# Side-chain substitutions in a minibinder against a Halomonas polyketide cyclase

The starting design was an 83-residue minibinder, modelled with two helices and the loop between them lying against a polyketide cyclase from Halomonas.

Target sequence: MPSFCFDTTWHIEAPIAVVFDVLTDSLHWPEWWPGLVEVQPLEAGNESGIGRTQRFVWKSRLGYYLRFDIRITRVCEPCLIEGRASGDVAGVGSWRLDGNERITRVRYRWHVRTVRPWMGVLARVARPLVTWNHHAMMREGRVGLVRHLGLSTGHSGCGAGREPSRER

Starting binder sequence: GLSEEEKESIRKTIELYKALIKVLKVQFKGLKKDVRELPKSGKGILTEEDAAEELYELDNIHEEIKTALEMEIEAFEEALANN

Structure prediction before any mutation:
């Protein structure tokens, strides 16, 4: 079955602890992440979040639904949240954060294989479209997160980020 | 050489790929229509400029997939002719 390894980087002008808290609070992601229809709690994790299992229902830009469960396998607050995916896809997803009180770099890795046969066919004949769909969903996620945190979404392609505070 | 069963499998694959090219044309038309509507939706957070960029990307992707399928068809047809 075909596999994909996607890496996405976001730069969020917010403290690392704030970004980490929002990303761990996945039950509320549907409030800000377009395309995420629902998150259902299945099992509670321990006090550090390990073992927490939730079902995610995504509606792709391509019109189909993608359903999978994520079981949290590693948490290193405030820098890492990692989980195992099972369902329509199988594999691993991880959020890695670094930064300071002003800017957080979020690095998301999604390494999965398709499980359903029709998804395998789609991946073989239309891999660029599947890739485009993933990046489109992640793009909307970044913008949604920025809005959720009350941050400016202003255009800043020139000169952005050249003068970050270095006091710490 | 190829067996008659292998040749028939290749012929069916060629027919499938030709049908996929036709289906993709319809699907990309619908997908582009959906993208044009995103800036207007209450859930959408994309600007008209973002949507235009995605439309350009989709045109490129459609051409890439179509070309790849056409190349596979040509390779399969060549295999049948040579075996």
């Amino acid at each position: 079955m075909p596999s994909f390894c996607f890496d996405t980087t976001w730069h969020i002008e917010a403290p690392i602890a704030v970004v980490f808290d929002v990303l761990t609070d996945s039950l509320h992601w549907p409030e800000w992440w377009p395309g995420l229809v629902e998150v259902q709690p299945l099992e509670a994790g321990n006090e550090s979040g390990i073992g927490r299992t939730q079902r995610f229902v995504w509606k792709s830009r391509l019109g189909y639904y993608l359903r999978f469960d994520i079981r949290i396998t590693r948490v290193c607050e405030p820098c890492l949240i990692e989980g195992r995916a099972s369902g329509d896809v199988a594999g691993v997803g991880s959020w890695r954060l670094d930064g300071n009180e002003r800017i957080t770099r979020v690095r998301y890795r999604w390494h999965v294989r398709t499980v359903r046969p029709w998804m395998g066919v789609l991946a073989r004949v239309a891999r660029p479209l599947v890739t485009w769909n993933h990046h489109a969903m992640m793009r909307e996620g970044r913008v949604g997160l920025v809005r959720h945190l009350g941050l400016s979404t202003g255009h800043s392609g020139c000169g952005a980020g050249r003068e970050p505070s270095r006091e710490r | 050489g190829l067996s008659e069963e292998e040749k028939e499998s290749i012929r069916k694959t060629i027919e499938l790929y030709k049908a996929l090219i036709k289906v993709l044309k319809v699907q990309f038309k619908g997908l582009k229509k959906d993208v044009r509507e995103l800036p207007k939706s209450g859930k959408g957070i994309l600007t008209e400029e973002d949507a235009a960029e995605e439309l350009y990307e989709l045109d490129n992707i459609h051409e890439e997939i179509k070309t790849a399928l056409e190349m596979e068809i040509e390779a399969f047809e060549e295999a049948l002719a040579n075996n």

All structures and binding outcomes here were computed, and none has been measured.

The binder's first helix set L20, F28, L31 and V35 against the target's V125, L129, L62 and W132, respectively. From the second helix, L58, I61, E64, I65 and L69 covered the target's largely hydrophobic stretch from V125 to W132, while E54 and E57 formed salt bridges with target arginines. In the binder's loop, I45 rested on the target's P34, E140, V143 and R147.

Each variant added one substitution to the running best, which was initially the starting design.

## E54D

Due to E54D, the predicted interaction was undermined. In the binder's second helix, E54 had paired with both R61 and R139 of the target. Aspartate, one carbon shorter, kept R139 but lost R61. It gained a hydrogen bond to the target's W132, while the binder's E57 lost its own and L31 left the target's L62. Glutamate's reach probably mattered along with its charge, and it stayed.

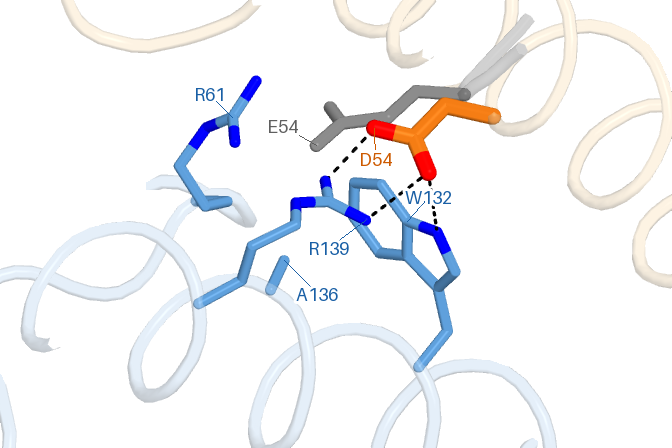
E54D, with the old side chain in gray, the new one in orange, and target residues R61, W132, A136 and R139 in blue. Only one of the repeated predictions is pictured each time, with dashes for its possible hydrogen bonds; a bond that most other predictions lack is treated as absent in the text.

## F28H

F28H was predicted to be roughly neutral for binding. Phenylalanine in the first helix had leaned on the target's L129, whereas histidine made no lasting contact. That touch seemed dispensable, at least with another flat ring in place. With nothing gained, F28 remained.

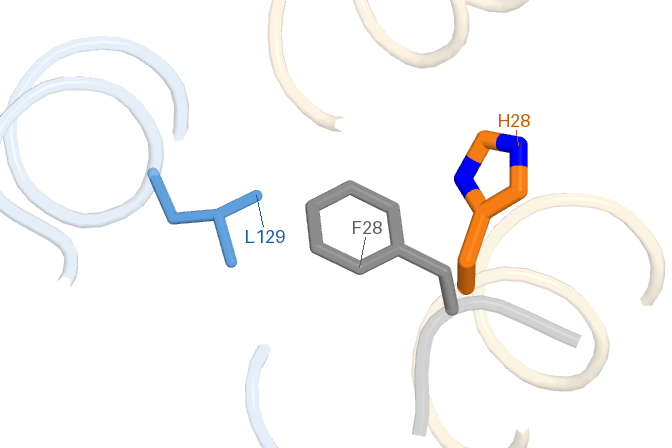
F28H beside the target's L129.

## Y17F

If I had to sum up the prediction for Y17F in a word, it'd be worse. The substitution removed a hydroxyl group from the first helix, but neither ring made steady contact with the target. The contacts did not explain the loss, and tyrosine was kept.

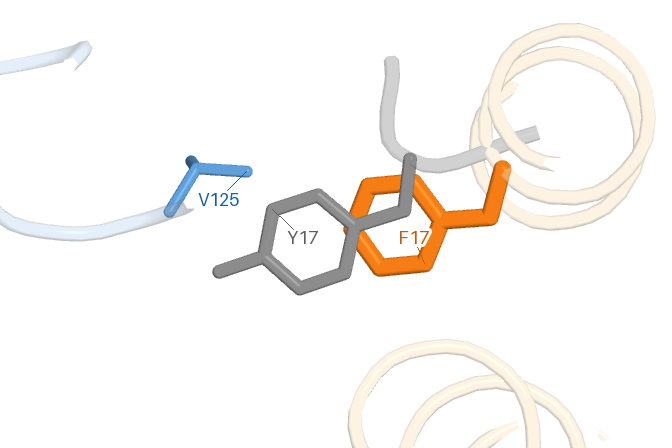
Y17F with the target's V125.

## L46A

With L46A in place, the target was predicted to be engaged far worse than by the running best, and the variant could not be placed reliably. The loop leucine had only grazed the target's R61 and E140. Its bulk may have supported the loop that presents I45, a job alanine's methyl group would do poorly. L46 stayed.

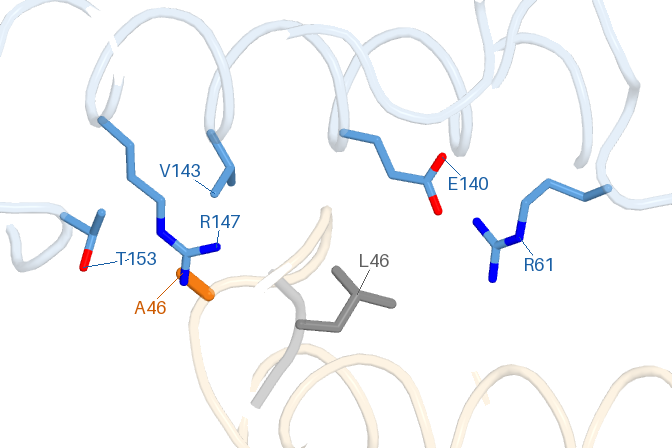
L46A with the target's R61, E140, V143 and R147.

## E54L

When the binder took on E54L, its predicted engagement with the target was severely impaired. No dependable binding arrangement emerged. Leucine cannot form the salt bridges that glutamate made with the target's R61 and R139. Together with the milder loss from aspartate, this suggested that both charge and length counted, and E54 was retained.

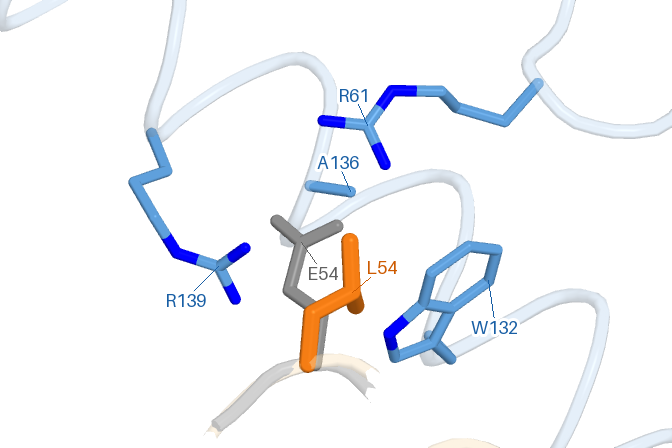
E54L laid onto the earlier design's pose, with the target's R61, W132, A136 and R139.

## K43F

The K43F variant was predicted to bind far less tightly than the running best. Its position on the target was uncertain, although the original loop lysine had no regular target contact to lose. Exchanging a flexible, charged side chain for an aromatic ring may have disturbed the loop. The substitution was dropped.

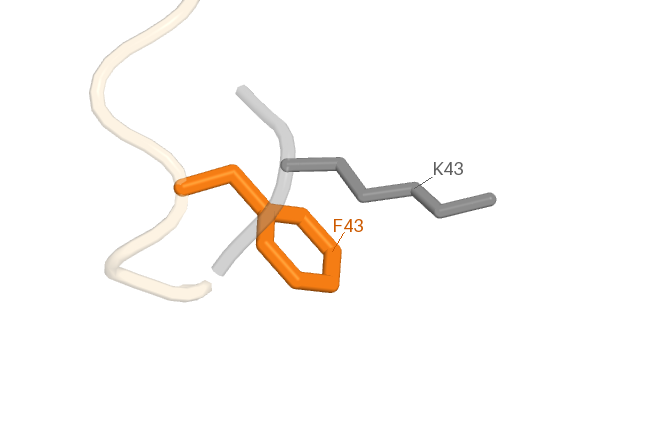
K43F laid onto the earlier design's pose, with no target residue close enough to be drawn.

## I45M

Due to I45M, the modelled interaction was weakened. Of the patch that the loop isoleucine had covered, methionine held only the target's V143, giving up P34, E140 and R147. The binder's E57 also lost its hydrogen bond to the target's W132. A flexible, unbranched chain apparently fitted less well than compact isoleucine, which stayed.

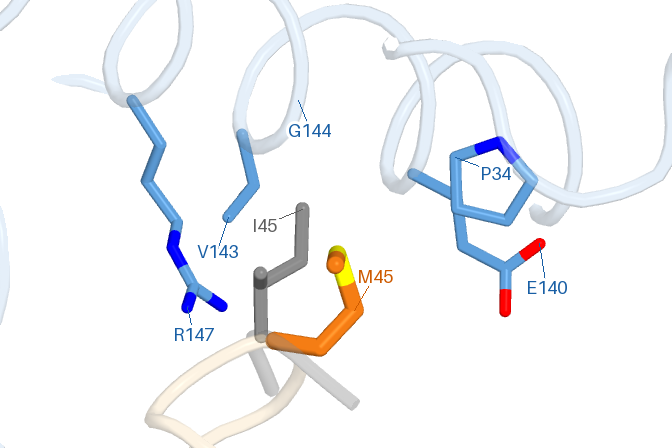
I45M, with the old binder laid onto the new pose, near the target's P34, E140, V143 and R147.

## I45T

I45T was computed to be unfavorable for binding. Threonine branches at the same carbon as isoleucine, and it kept the target's P34, V143 and R147, losing E140. Being smaller and polar, it probably buried less hydrophobic surface, so branching alone seemed insufficient. The starting design remained the running best.

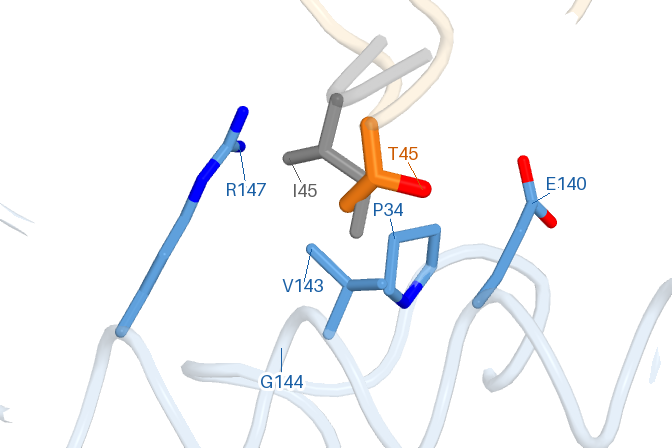
I45T among the target's P34, E140, V143 and R147.

## G30N

In a word, the forecast for G30N was better. Neither residue at this first-helix position touched the target consistently, and the binder's neighboring L31 actually lost contact with the target's L62. Replacing flexible glycine may have steadied the helix, though the contacts offered no explanation. This variant became the running best.

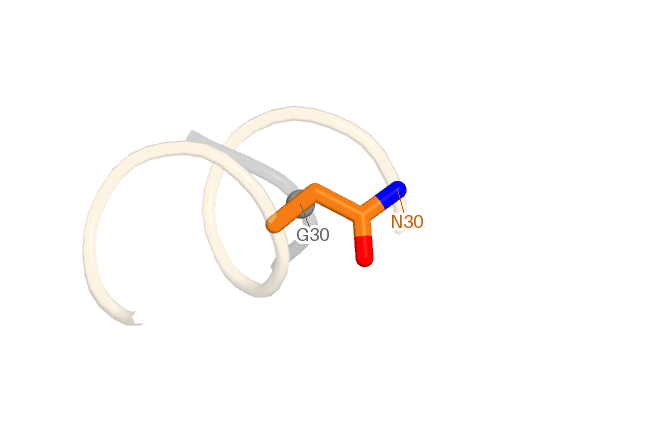
G30N, with no target residue near enough to be drawn.

## I45P

With I45P in place, modelled engagement was worse than for the running best. In that G30N design, I45 lay against the target's P34, V143 and R147. Proline touched E140 and V143 instead, and the binder's E57 lost its salt bridge to the target's R139. Proline's short ring and constrained backbone probably could not reproduce isoleucine's fit, and it was not adopted.

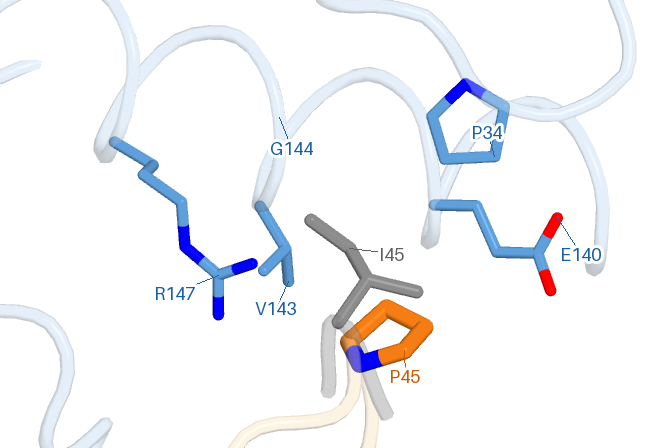
I45P with the target's P34, E140, V143 and R147.

## E57Q

Once the binder took on E57Q, its expected engagement was impaired. This second-helix glutamate had hydrogen-bonded to the target's W132 and formed a salt bridge with R139. Glutamine still lay against W132 but made neither bond, and the binder's E54 slipped off that tryptophan. Since the two side chains are similar in size, the missing charge was the likely cause. E57 was kept.

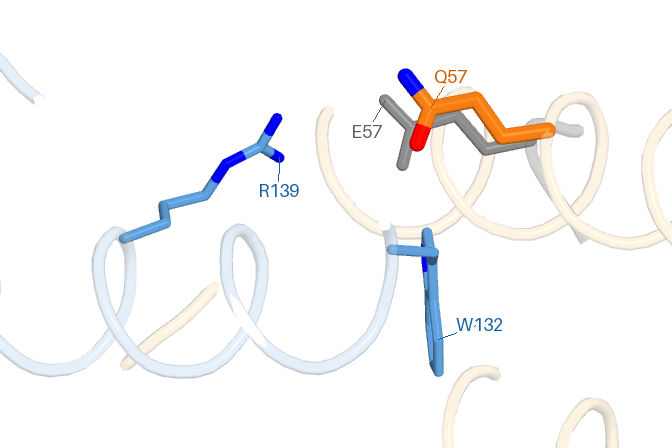
E57Q next to the target's W132 and R139.

## I65M

The I65M variant was predicted to bind about as tightly as the running best. In the second helix, isoleucine had touched the target's A126 and P128. Methionine kept A126 and traded P128 for V125 and L129, while the binder's L31 regained the target's L62. This nonpolar surface seemed to accept either shape, and I65 was left in place.

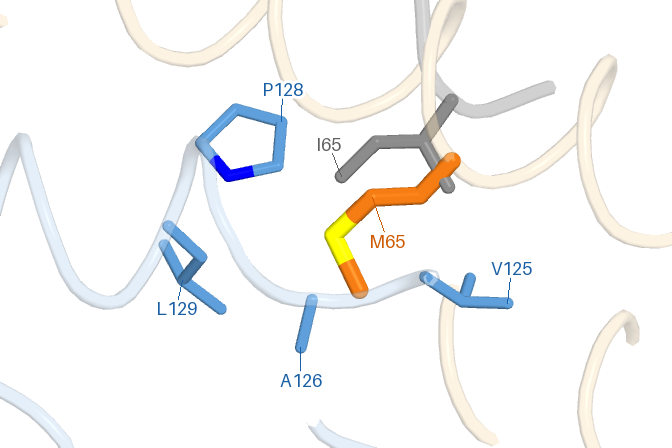
I65M with the target's V125, A126, P128 and L129.

## L31I

Due to L31I, the predicted interaction was reinforced. In the running best, this first-helix leucine rested on the target's W132. Isoleucine kept that contact and also reached L62. The two residues are equal in size, so branching nearer the backbone probably suited the space between these hydrophobic side chains. L31I was carried forward with G30N.

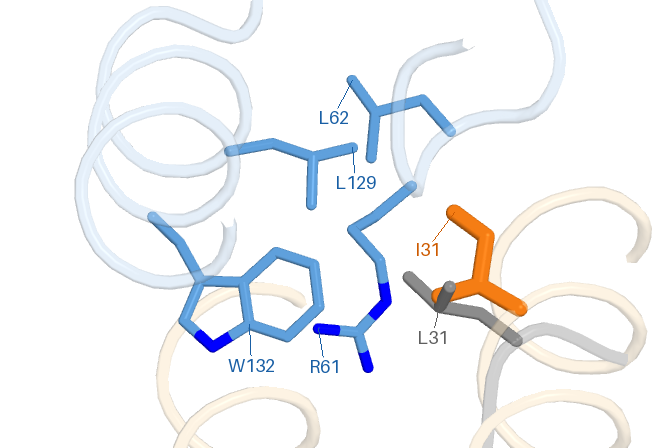
L31I with the target's R61, L62, L129 and W132.

## Q27L

Q27L was predicted to be favorable for binding. Glutamine, a helical turn from I31, had made no sustained target contact, and leucine only brushed the target's L62 and L129. It may have extended the hydrophobic face of the first helix, though such light contact leaves the reason uncertain. Q27L joined G30N and L31I in the running best.

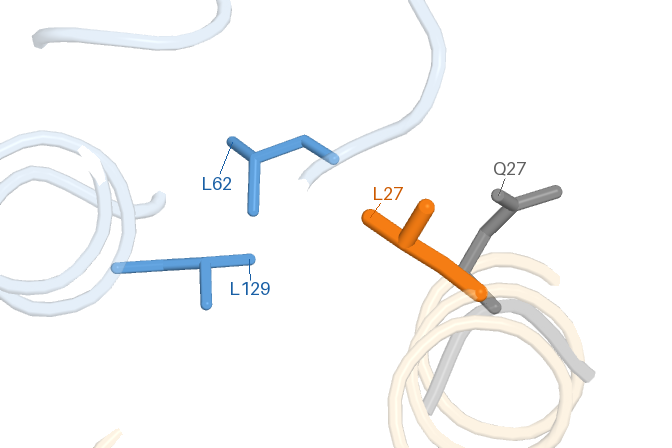
Q27L, with the old binder laid onto the new pose, beside the target's L62 and L129.

## F28Q

Summed up briefly, the prediction for F28Q was far worse. Phenylalanine had rested on the target's L129, and with glutamine the binder found no convincing placement. Histidine had given up that contact harmlessly, so a flat ring may matter more than the contact itself, although histidine was tried on an earlier design. F28 stayed.

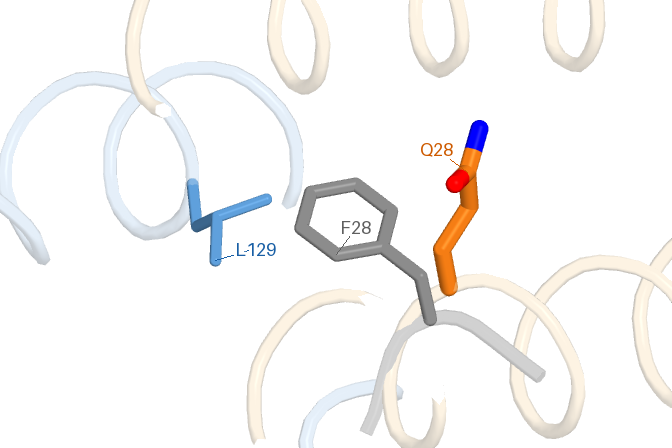
F28Q beside the target's L129.

## The resulting design

The best design overall carried Q27L, G30N and L31I, all in the first helix. Its predicted binding was far better than that of the starting design, and its interface was modelled with confidence.

Final binder sequence: GLSEEEKESIRKTIELYKALIKVLKVLFKNIKKDVRELPKSGKGILTEEDAAEELYELDNIHEEIKTALEMEIEAFEEALANN

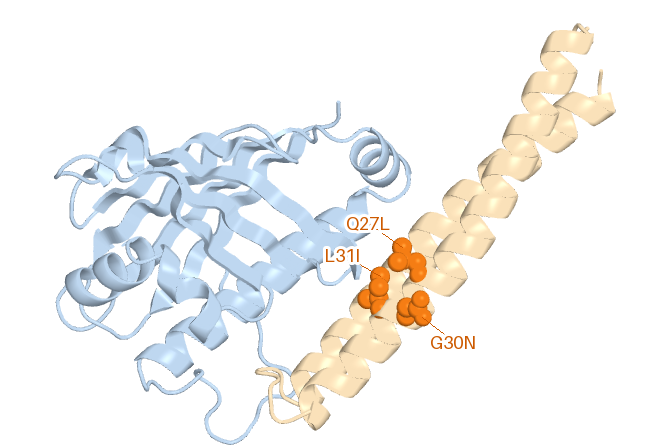
The whole final complex, with the target in pale blue, the binder in pale orange and the side chains that differ from the start as orange spheres.

## What this target wants from a binder

The predictions favor hydrophobic cover over the target's L62 and its stretch from V125 to W132. The binder supplied this through L20, F28, I31, L58, I61 and I65, although L20, L58 and I61 were never varied. Isoleucine was preferred to leucine at binder position 31, and leucine to glutamine at 27. Position 65 accepted isoleucine or methionine, and 28 appeared to need a ring. Off the interface, asparagine did better than glycine at 30.

Beside that surface, the predictions favor glutamate at binder positions 54 and 57, with E54 spanning the target's R61 and R139, and E57 linking R139 with W132. In the loop they favor isoleucine at 45, against the target's P34, E140, V143 and R147.

They argue against shortening E54, removing the charge from either glutamate, placing glutamine at 28, or using methionine, threonine or proline at 45. Y17F, K43F and L46A also lowered predicted binding, so a binder residue with little or no target contact was not necessarily free to change.